Swapping residues in a nanobody against 7,8-dihydroneopterin aldolase

The target is 7,8-dihydroneopterin aldolase from a Lentisphaerota bacterium.

Target sequence: MAERPLDRIRIRDWDLACLVGVYEEERRAPRTIRVDLTIHLTPADRHDDLARTVDYARLQQAIAEALAATAYRLIESVAERIAAVVLNDTRVAAVTVCVGKPGALPGARTVEVEITRSRENGLT

Starting nanobody: QVQLVESGGGLVQAGGSLRLSCAASGFISKIAYLAWYRQAPGKEREWVAAIRVASDEKKYADSVKGRFTISRDNAKNTVYLQMNSLKPEDTAVYYCYVLSVGQYWGQGTQVTVSA

Here is the predicted structure of the unmutated complex.
């Protein structure tokens, strides 16, 4: 483990439209999912330079584009795809992805999956 | 900022046809999904037809299958809904929907089908 915590970027409460689910009506029209990301950065002196850190605006766009490219059955698969996109940036040491599917269970506000992937443990 | 503008709505007798168009007021990058929805007075908004851009797969609600055709013109950044054999129950405000990085909704165009 690191002797001190890595710097982190957090994206919280990101509502995003995604084609996800096993039922036909879920597969033909997007639904809102909730995405939370915690992105652990490799150590670096960034010199107030965007080129030396994760550009979270471009990352958000890349995630949205990747998810729009196909329909998913499981929110676990959505989480894996998001993690893979984030880990394409070599400045990312690890990412924790939480994907929620609000209203998926009667009486529950949401169902969430949370995964953590790192360069030592993750595949892209 | 970017707005979707629907056109082609109006009053038509049952059995008639209308062609709806939807154009963006500016550039929308990497469009993934295009759809038409509709909302009749006192009812919830209803999905009508959609295109998944990557696969060009088109899908339709059962209530319109065989009568409506969704299409697009990539060069003009425009989506269409050809509505044939219209019925009074097709009366609604029709909304264009575009999914890219974000979601875009049009303001709607009224379609009224008289008996």
């Amino acid at each position: 483990m690191a002797e001190r915590p890595l710097d982190r970027i957090r994206i919280r409460d990101w509502d995003l439209a995604c084609l996800v689910g096993v039922y036909e009506e879920e597969r033909r029209a997007p639904r809102t999912i909730r995405v939370d990301l915690t992105i652990h950065l490799t150590p670096a002196d960034r010199h107030d330079d965007l080129a030396r850190t994760v550009d979270y605006a471009r990352l958000q766009q890349a995630i949205a584009e990747a998810l729009a490219a196909t329909a998913y059955r499981l929110i676990e698969s959505v989480a894996e795809r998001i993690a893979a996109v984030v880990l394409n940036d070599t400045r990312v040491a690890a990412v924790t992805v939480c994907v929620g599917k609000p209203g998926a269970l009667p009486g529950a506000r949401t169902v969430e999956v949370e995964i953590t992937r790192s360069r030592e443990n993750g595949l892209t | 900022q970017v707005q979707l503008v629907e056109s082609g709505g109006g009053l038509v007798q049952a059995g008639g046809s209308l062609r709806l168009s939807c154009a963006a007021s500016g550039f929308i990058s990497k469009i993934a999904y295009l759809a038409w929805y509709r909302q009749a007075p006192g009812k919830e908004r209803e999905w009508v037809a959609a295109i998944r851009v990557a696969s060009d797969e088109k899908k339709y609600a059962d209530s319109v299958k065989g009568r409506f055709t969704i299409s697009r013109d990539n060069a003009k950044n425009t989506v269409y809904l050809q509505m044939n054999s219209l019925k009074p129950e097709d009366t609604a405000v029709y909304y264009c929907y575009v999914l890219s990085v974000g979601q875009y909704w049009g303001q709607g165009t009224q379609v009224t089908v008289s008996a």

All structures and binding effects described here are computed, and none has been measured.

Trial 1 combines Tyr33→Asp and Lys59→Glu (numbered sequentially along the chain), giving a much poorer predicted binder. In the starting design, Tyr33 of CDR1 lies against the target's Leu19, Ala29 and Pro30 and hydrogen bonds to the backbone of Arg28. Lys59 of CDR2 forms a salt bridge with the target's Glu24 and touches Arg28. The variant cannot be placed reliably on the target. Either swap could be responsible, since one puts a charge on a nonpolar patch and the other turns an attraction into a likely repulsion. The starting design remains the incumbent, the best so far, on which each trial builds.

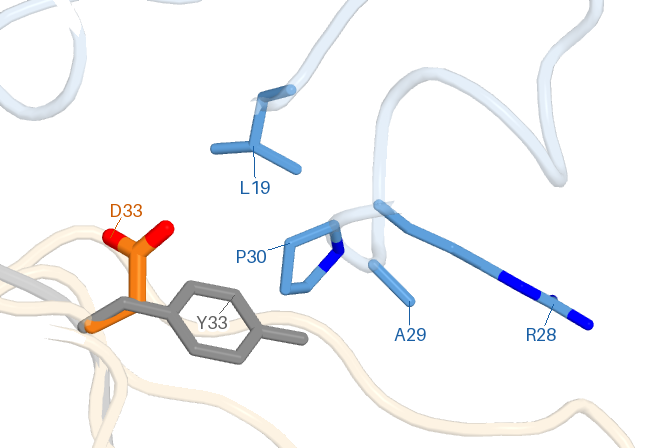
Tyr33→Asp overlaid on the earlier pose, with the old side chain gray, the new one orange, and target Leu19, Arg28, Ala29 and Pro30 blue. Each close-up shows one of several predicted models, with close polar atoms joined by dashes; the text goes by what most predictions agree on, which may be fewer bonds.

Trial 2, Tyr97→Lys with Ser100→Arg, is predicted to be strongly deleterious. Both positions are in CDR3, where Tyr97 rests on the target's Pro30 and Ser100 has no consistent partner. No dependable pose emerges. Aromatic rings stack well on proline, and a flexible, charged lysine is probably a weak substitute, though the arginine may contribute too.

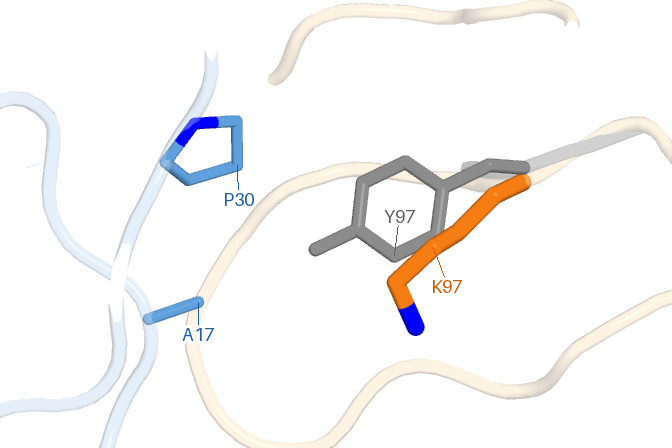
Tyr97→Lys overlaid on the earlier pose, beside target Ala17 and Pro30.

Trial 3 pairs Lys59→Glu with Ser100→Val and yields a poorer predicted binder. Its placement is uncertain, so there are no new contacts to read. Glutamate cannot keep the lysine's salt bridge to the target's Glu24, a plausible cost that this pair cannot separate from the effect of the valine.

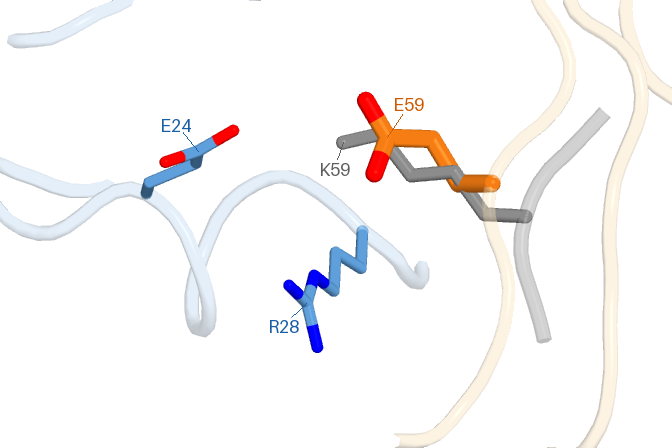
Lys59→Glu with target Glu24 and Arg28.

In trial 4, Ala32→Phe and Arg52→Trp together are predicted to be deleterious. Ala32 in CDR1 touches Ala68 on a target helix, while Arg52 in CDR2 lies against the loop residues Leu19 and Thr70. With two big rings added, the nanobody has no well-defined position. Crowding is a reasonable guess, especially where alanine meets alanine, but neither swap is tested alone.

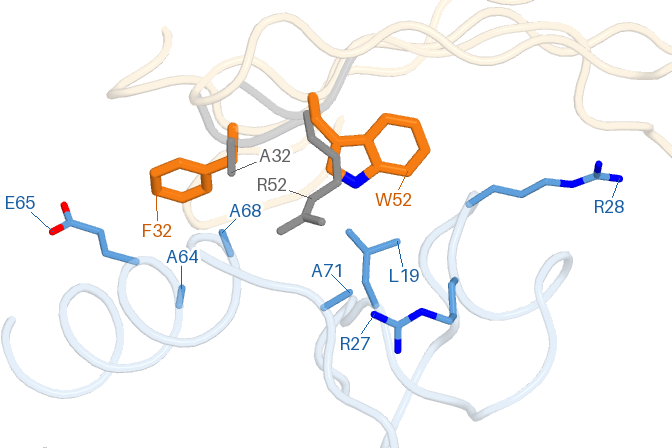
Arg52→Trp and Ala32→Phe among target Leu19, Arg27, Arg28, Glu65 and Ala68.

Trial 5 makes Ser100→Val by itself, and the result is a far poorer predicted binder. The pose becomes unreliable even though the serine has no regular target contact to lose. Perhaps a side chain branched next to the backbone disturbs the shape of CDR3. The drop is larger than in trial 3, which also contains this swap, but with both poses uncertain that is little evidence in favor of Glu59.

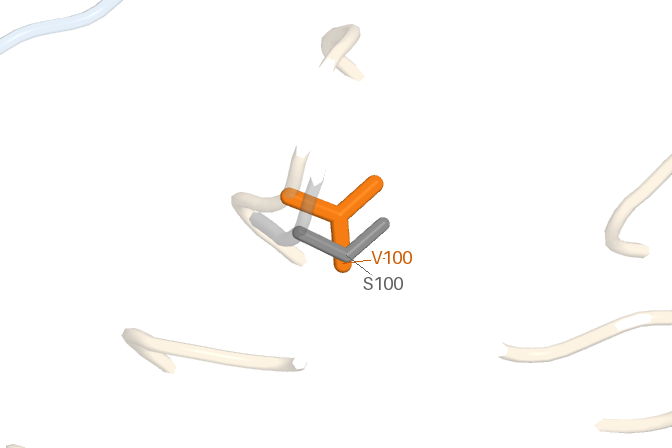
Ser100→Val overlaid on the earlier pose, with no target residue near enough to show.

Tyr97→Glu and Ser100→Asp, in trial 6, are predicted to be highly deleterious. The ring that covers the target's Pro30 is gone, and no credible complex forms in the model. Negative charges at these two positions fare badly just as positive ones do, which suggests the sign of the charge is not the main issue.

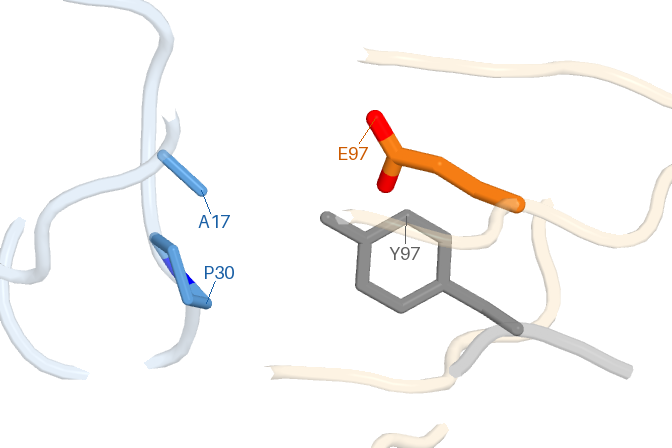
Tyr97→Glu near target Ala17 and Pro30.

Trial 7 brings Lys30→Asn and Gln103→Ile, for a much poorer predicted binder. Lys30 in CDR1 lies against the target's Glu65, and Gln103 in CDR3 against Ala17 on a strand. Asparagine gives up reach and positive charge beside an acid, while isoleucine replaces a flexible polar side chain with a stiff, greasy one. With no trustworthy pose, the cause stays open.

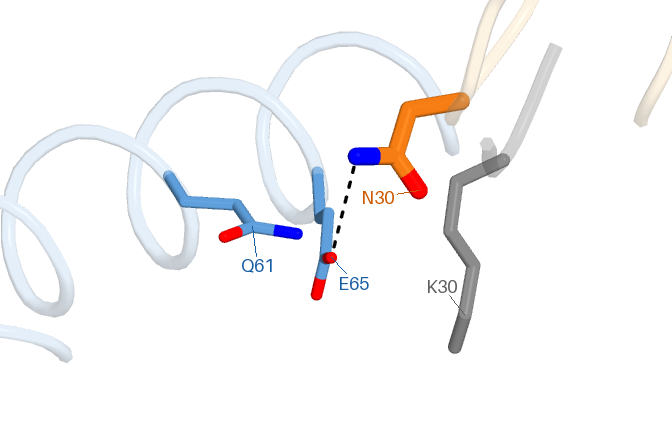
Lys30→Asn beside target Gln61 and Glu65.

For trial 8, Tyr33→Phe plus Tyr97→Trp, the predicted effect is severely deleterious. Both positions stay aromatic, yet the model finds no settled arrangement. Phenylalanine lacks the hydroxyl that presumably bonds to the target's Arg28 backbone, and tryptophan may be too broad for the space at Pro30. Aromatic character alone is apparently insufficient for this pair.

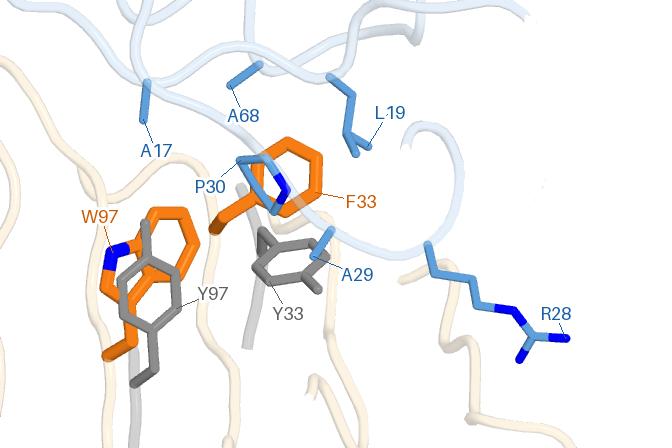
Tyr33→Phe and Tyr97→Trp with target Ala17, Leu19, Arg28, Ala29 and Pro30.

Trial 9, Arg52→Phe, produces a better predicted binder. The arginine touches the target's Leu19 and Thr70, whereas the phenylalanine keeps Leu19 and meets Arg27 and Arg28. A neutral ring probably suits the leucine, and it removes a positive charge from the neighborhood of two arginines. Elsewhere, the nanobody's framework Trp47 gains a hydrogen bond to the Arg28 backbone, Lys59 gains one to the Arg27 backbone, and Leu99 reaches Leu19, while Val101 leaves Gln61. The setback in trial 4 could therefore reflect either tryptophan's extra size or the accompanying Phe32. The Phe52 design becomes the incumbent.

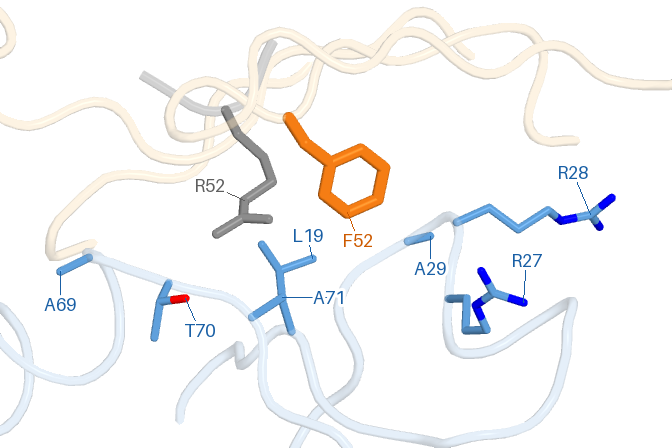
Arg52→Phe surrounded by target Leu19, Arg27, Arg28, Ala69 and Thr70.

Lys59→Tyr, the single swap of trial 10, is predicted to be strongly deleterious. In the incumbent, this lysine hydrogen bonds to the target's Arg27 backbone and runs alongside Arg28. The tyrosine variant has no convincing pose. A flexible chain ending in an amine can probably reach a backbone carbonyl that a rigid ring cannot.

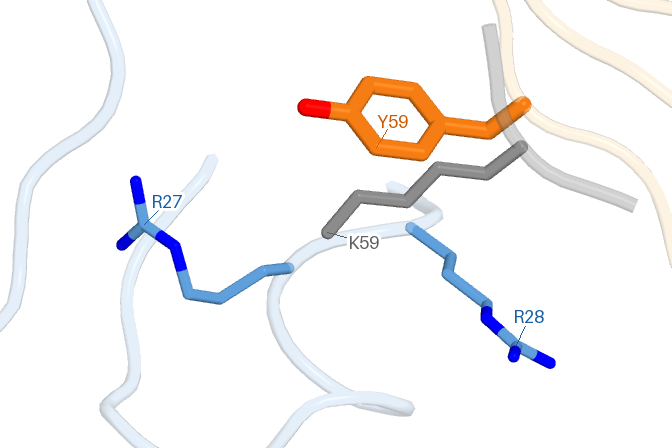
Lys59→Tyr next to target Arg27 and Arg28.

Trial 11 changes Leu99→Ile and gives a far poorer predicted binder. Leu99 in CDR3 nestles against the target's Ala17, Leu19 and Pro30, and with isoleucine the placement is no longer reliable. The two side chains match in size and are both hydrophobic, so shape is the likely issue: isoleucine branches closer to the backbone.

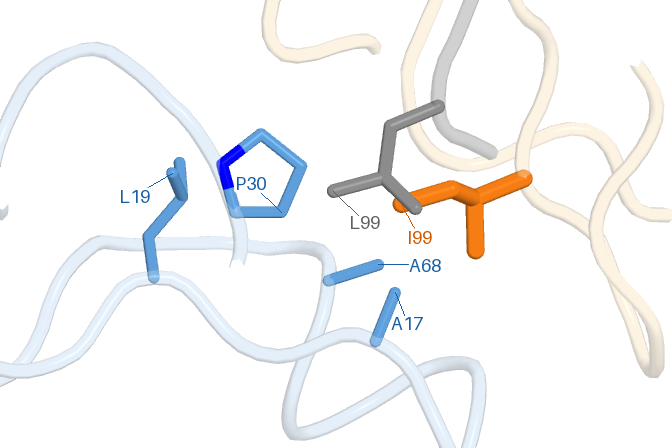
Leu99→Ile among target Ala17, Leu19, Pro30 and Ala68.

With Tyr33→Ile, trial 12 is a much poorer predicted binder as well. The tyrosine spans the target's Leu19, Arg28, Ala29 and Pro30 while bonding to the Arg28 backbone. Isoleucine offers neither a flat ring nor a hydroxyl, and no clear pose results. This isolated swap suggests that position 33 needs more than hydrophobic bulk.

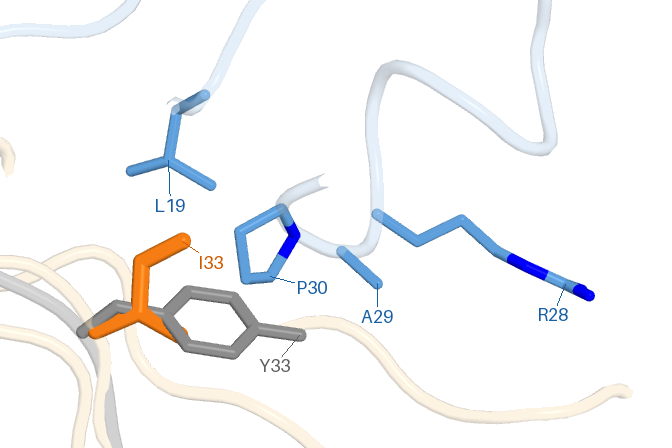
Tyr33→Ile overlaid on the earlier pose, with target Leu19, Arg28, Ala29 and Pro30.

Trial 13 joins Tyr33→Phe to Lys59→Asp, a combination predicted to be very deleterious. The original residues hydrogen bond to the target's backbone at Arg28 and Arg27, respectively, and neither new side chain can normally donate such a bond. The variant's position is unresolved. Losing both anchors would explain that, although their shares are unknown.

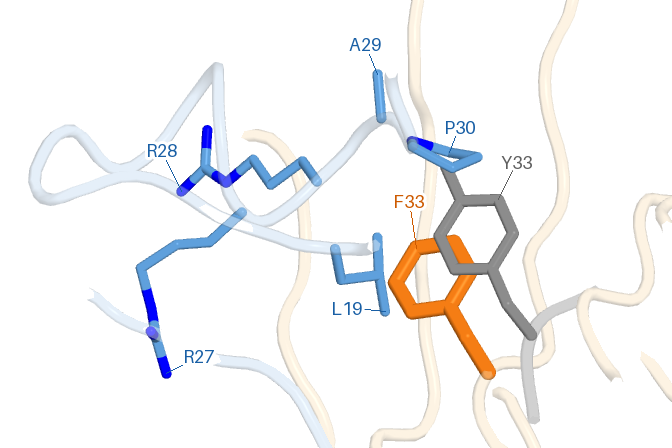
Tyr33→Phe near target Leu19, Arg27, Arg28, Ala29 and Pro30.

In trial 14, Val101→Thr and Gln103→Glu are predicted to be beneficial. In CDR3, Val101 touches only the target's Glu65, while threonine meets Gln61, Ala64 and Glu65 along the helix. It keeps valine's shape and adds a hydroxyl, which may suit this partly polar surface. Glu103 touches Ala17 just as the glutamine does. The gain comes despite Lys30 losing a salt bridge to Glu65 and Leu99 losing contact with Leu19. Neither swap can claim it alone, and both enter the new incumbent.

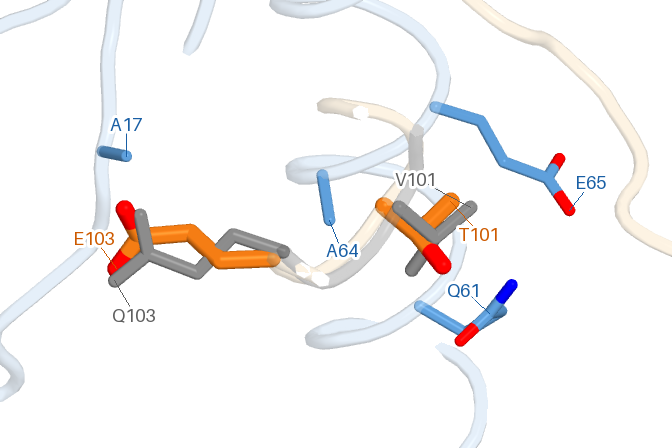
Val101→Thr and Gln103→Glu with target Ala17, Gln61, Ala64 and Glu65.

Trial 15 tries Ala54→Met and Thr101→Leu, leaving a much poorer predicted binder. Ala54 in CDR2 only grazes the target's Ala69, and methionine makes fuller contact. Leu101 meets the same Gln61, Ala64 and Glu65 as the threonine. However, Lys59 loses its hydrogen bond to the Arg27 backbone and Leu99 comes away from Ala17. The larger side chains may nudge the nanobody out of position, so that a local gain costs contacts elsewhere.

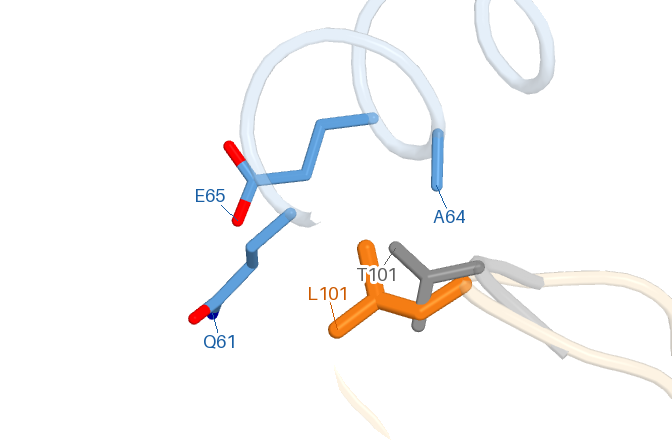
Thr101→Leu against target Gln61, Ala64 and Glu65.

Ser100→Gly in trial 16 is predicted to be highly deleterious. The serine just brushes the target's Ala68, the glycine has no persistent contact, and neighboring Thr101 loses Ala64. These small changes hardly explain so large a drop. Since valine also does badly here, serine may support a CDR3 shape that glycine loosens and valine strains.

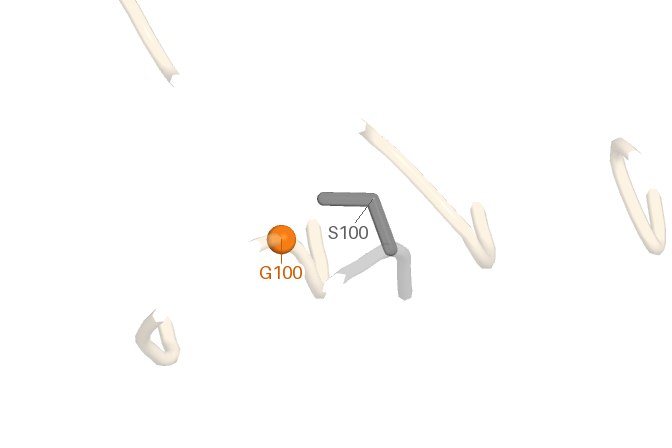
Ser100→Gly, with no target residue close enough to show.

Trial 17 combines Tyr33→Phe with Ser100→Thr and is a far poorer predicted binder, with no dependable pose. Phenylalanine again removes the likely donor to the target's Arg28 backbone. Threonine keeps the hydroxyl of Ser100, at the fringe of the target's Ala68, but branches like valine. Either change could account for the loss.

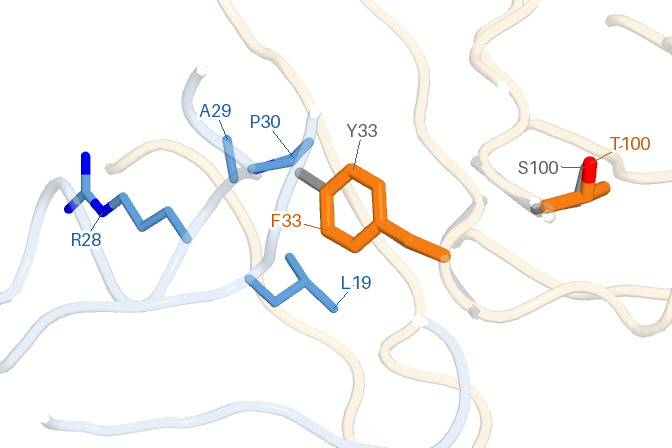
Tyr33→Phe and Ser100→Thr overlaid on the earlier pose, with target Leu19, Arg28, Ala29 and Pro30.

The Leu99→Pro swap of trial 18 is predicted to be severely deleterious. Leucine in this incumbent contacts the target's Ala17 and Pro30, and the proline variant cannot be positioned with any certainty. Proline has less reach and restricts the backbone, so, as with isoleucine, the geometry is probably unsuitable despite the nonpolar side chain.

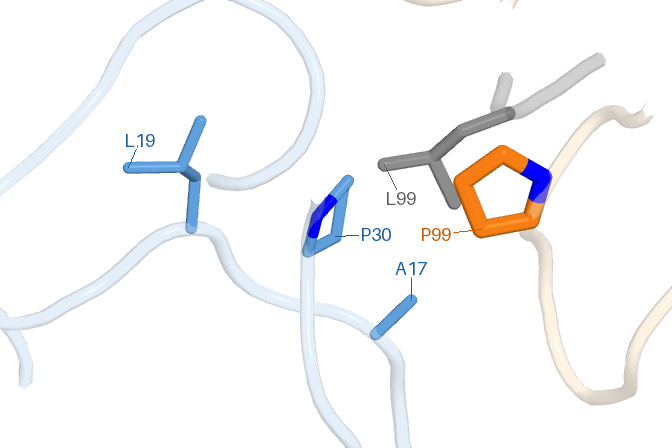
Leu99→Pro beside target Ala17, Leu19 and Pro30.

Trial 19, Ile31→Arg, gives a much better predicted binder. The isoleucine in CDR1 has no lasting target contact, whereas arginine lies along Glu65 and Ala69, and its backbone hydrogen bonds to that of Ala69. The nanobody's Phe52 gains Ala69 and Thr70 while leaving Arg28, Trp47 gains Ala29, Tyr33 loses Ala29, and Ala32 loses Ala68. The new bond involves only main-chain atoms, so the benefit probably comes partly from CDR1 settling differently on the helix. It evidently outweighs any repulsion from the target's nearby Arg81, and this design becomes the incumbent.

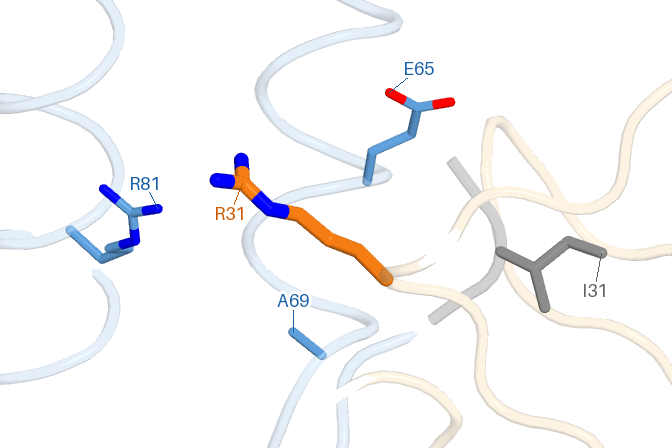
Ile31→Arg with target Glu65, Ala69 and Arg81, the earlier binder overlaid on the new pose.

The best design overall carries Ile31→Arg, Arg52→Phe, Val101→Thr and Gln103→Glu. It is a far better predicted binder than the starting nanobody, and its interface is modelled with confidence.

Final nanobody: QVQLVESGGGLVQAGGSLRLSCAASGFISKRAYLAWYRQAPGKEREWVAAIFVASDEKKYADSVKGRFTISRDNAKNTVYLQMNSLKPEDTAVYYCYVLSTGEYWGQGTQVTVSA

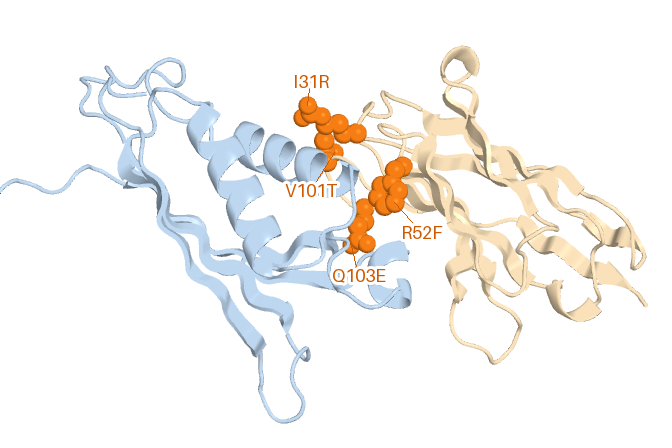
The whole final complex, with the target pale blue, the nanobody pale orange and the changed side chains as orange spheres.

On the target's nonpolar patch around Ala17, Leu19 and Pro30, the predictions favor closely fitted hydrophobic side chains: the nanobody's Tyr33, Phe52 and Leu99, with Tyr97 on Pro30 supported only by paired swaps. Beside that patch they favor hydrogen bond donors, with Tyr33 and Trp47 bonding to the target's Arg28 backbone, and a long, positive Lys59, which pairs with Glu24 in the final model.

Along the target helix from Gln61 to Ala69, the predictions favor arginine at nanobody position 31 and a small serine at 100, whose backbones end up bonded to Ala69 and Glu65, respectively. Thr101 on Gln61 and Glu103 on Ala17 are favored as a pair.

The predictions argue against replacing Tyr33 or Lys59, changing the shape of Leu99, or putting glycine or a branched residue at 100. Charged pairs at 97 and 100, and added bulk at 54 and 101 together, are also disfavored. Even conservative swaps can be costly in these models, so exact shape and the ability to bond to the target's backbone appear to matter more than general chemical similarity.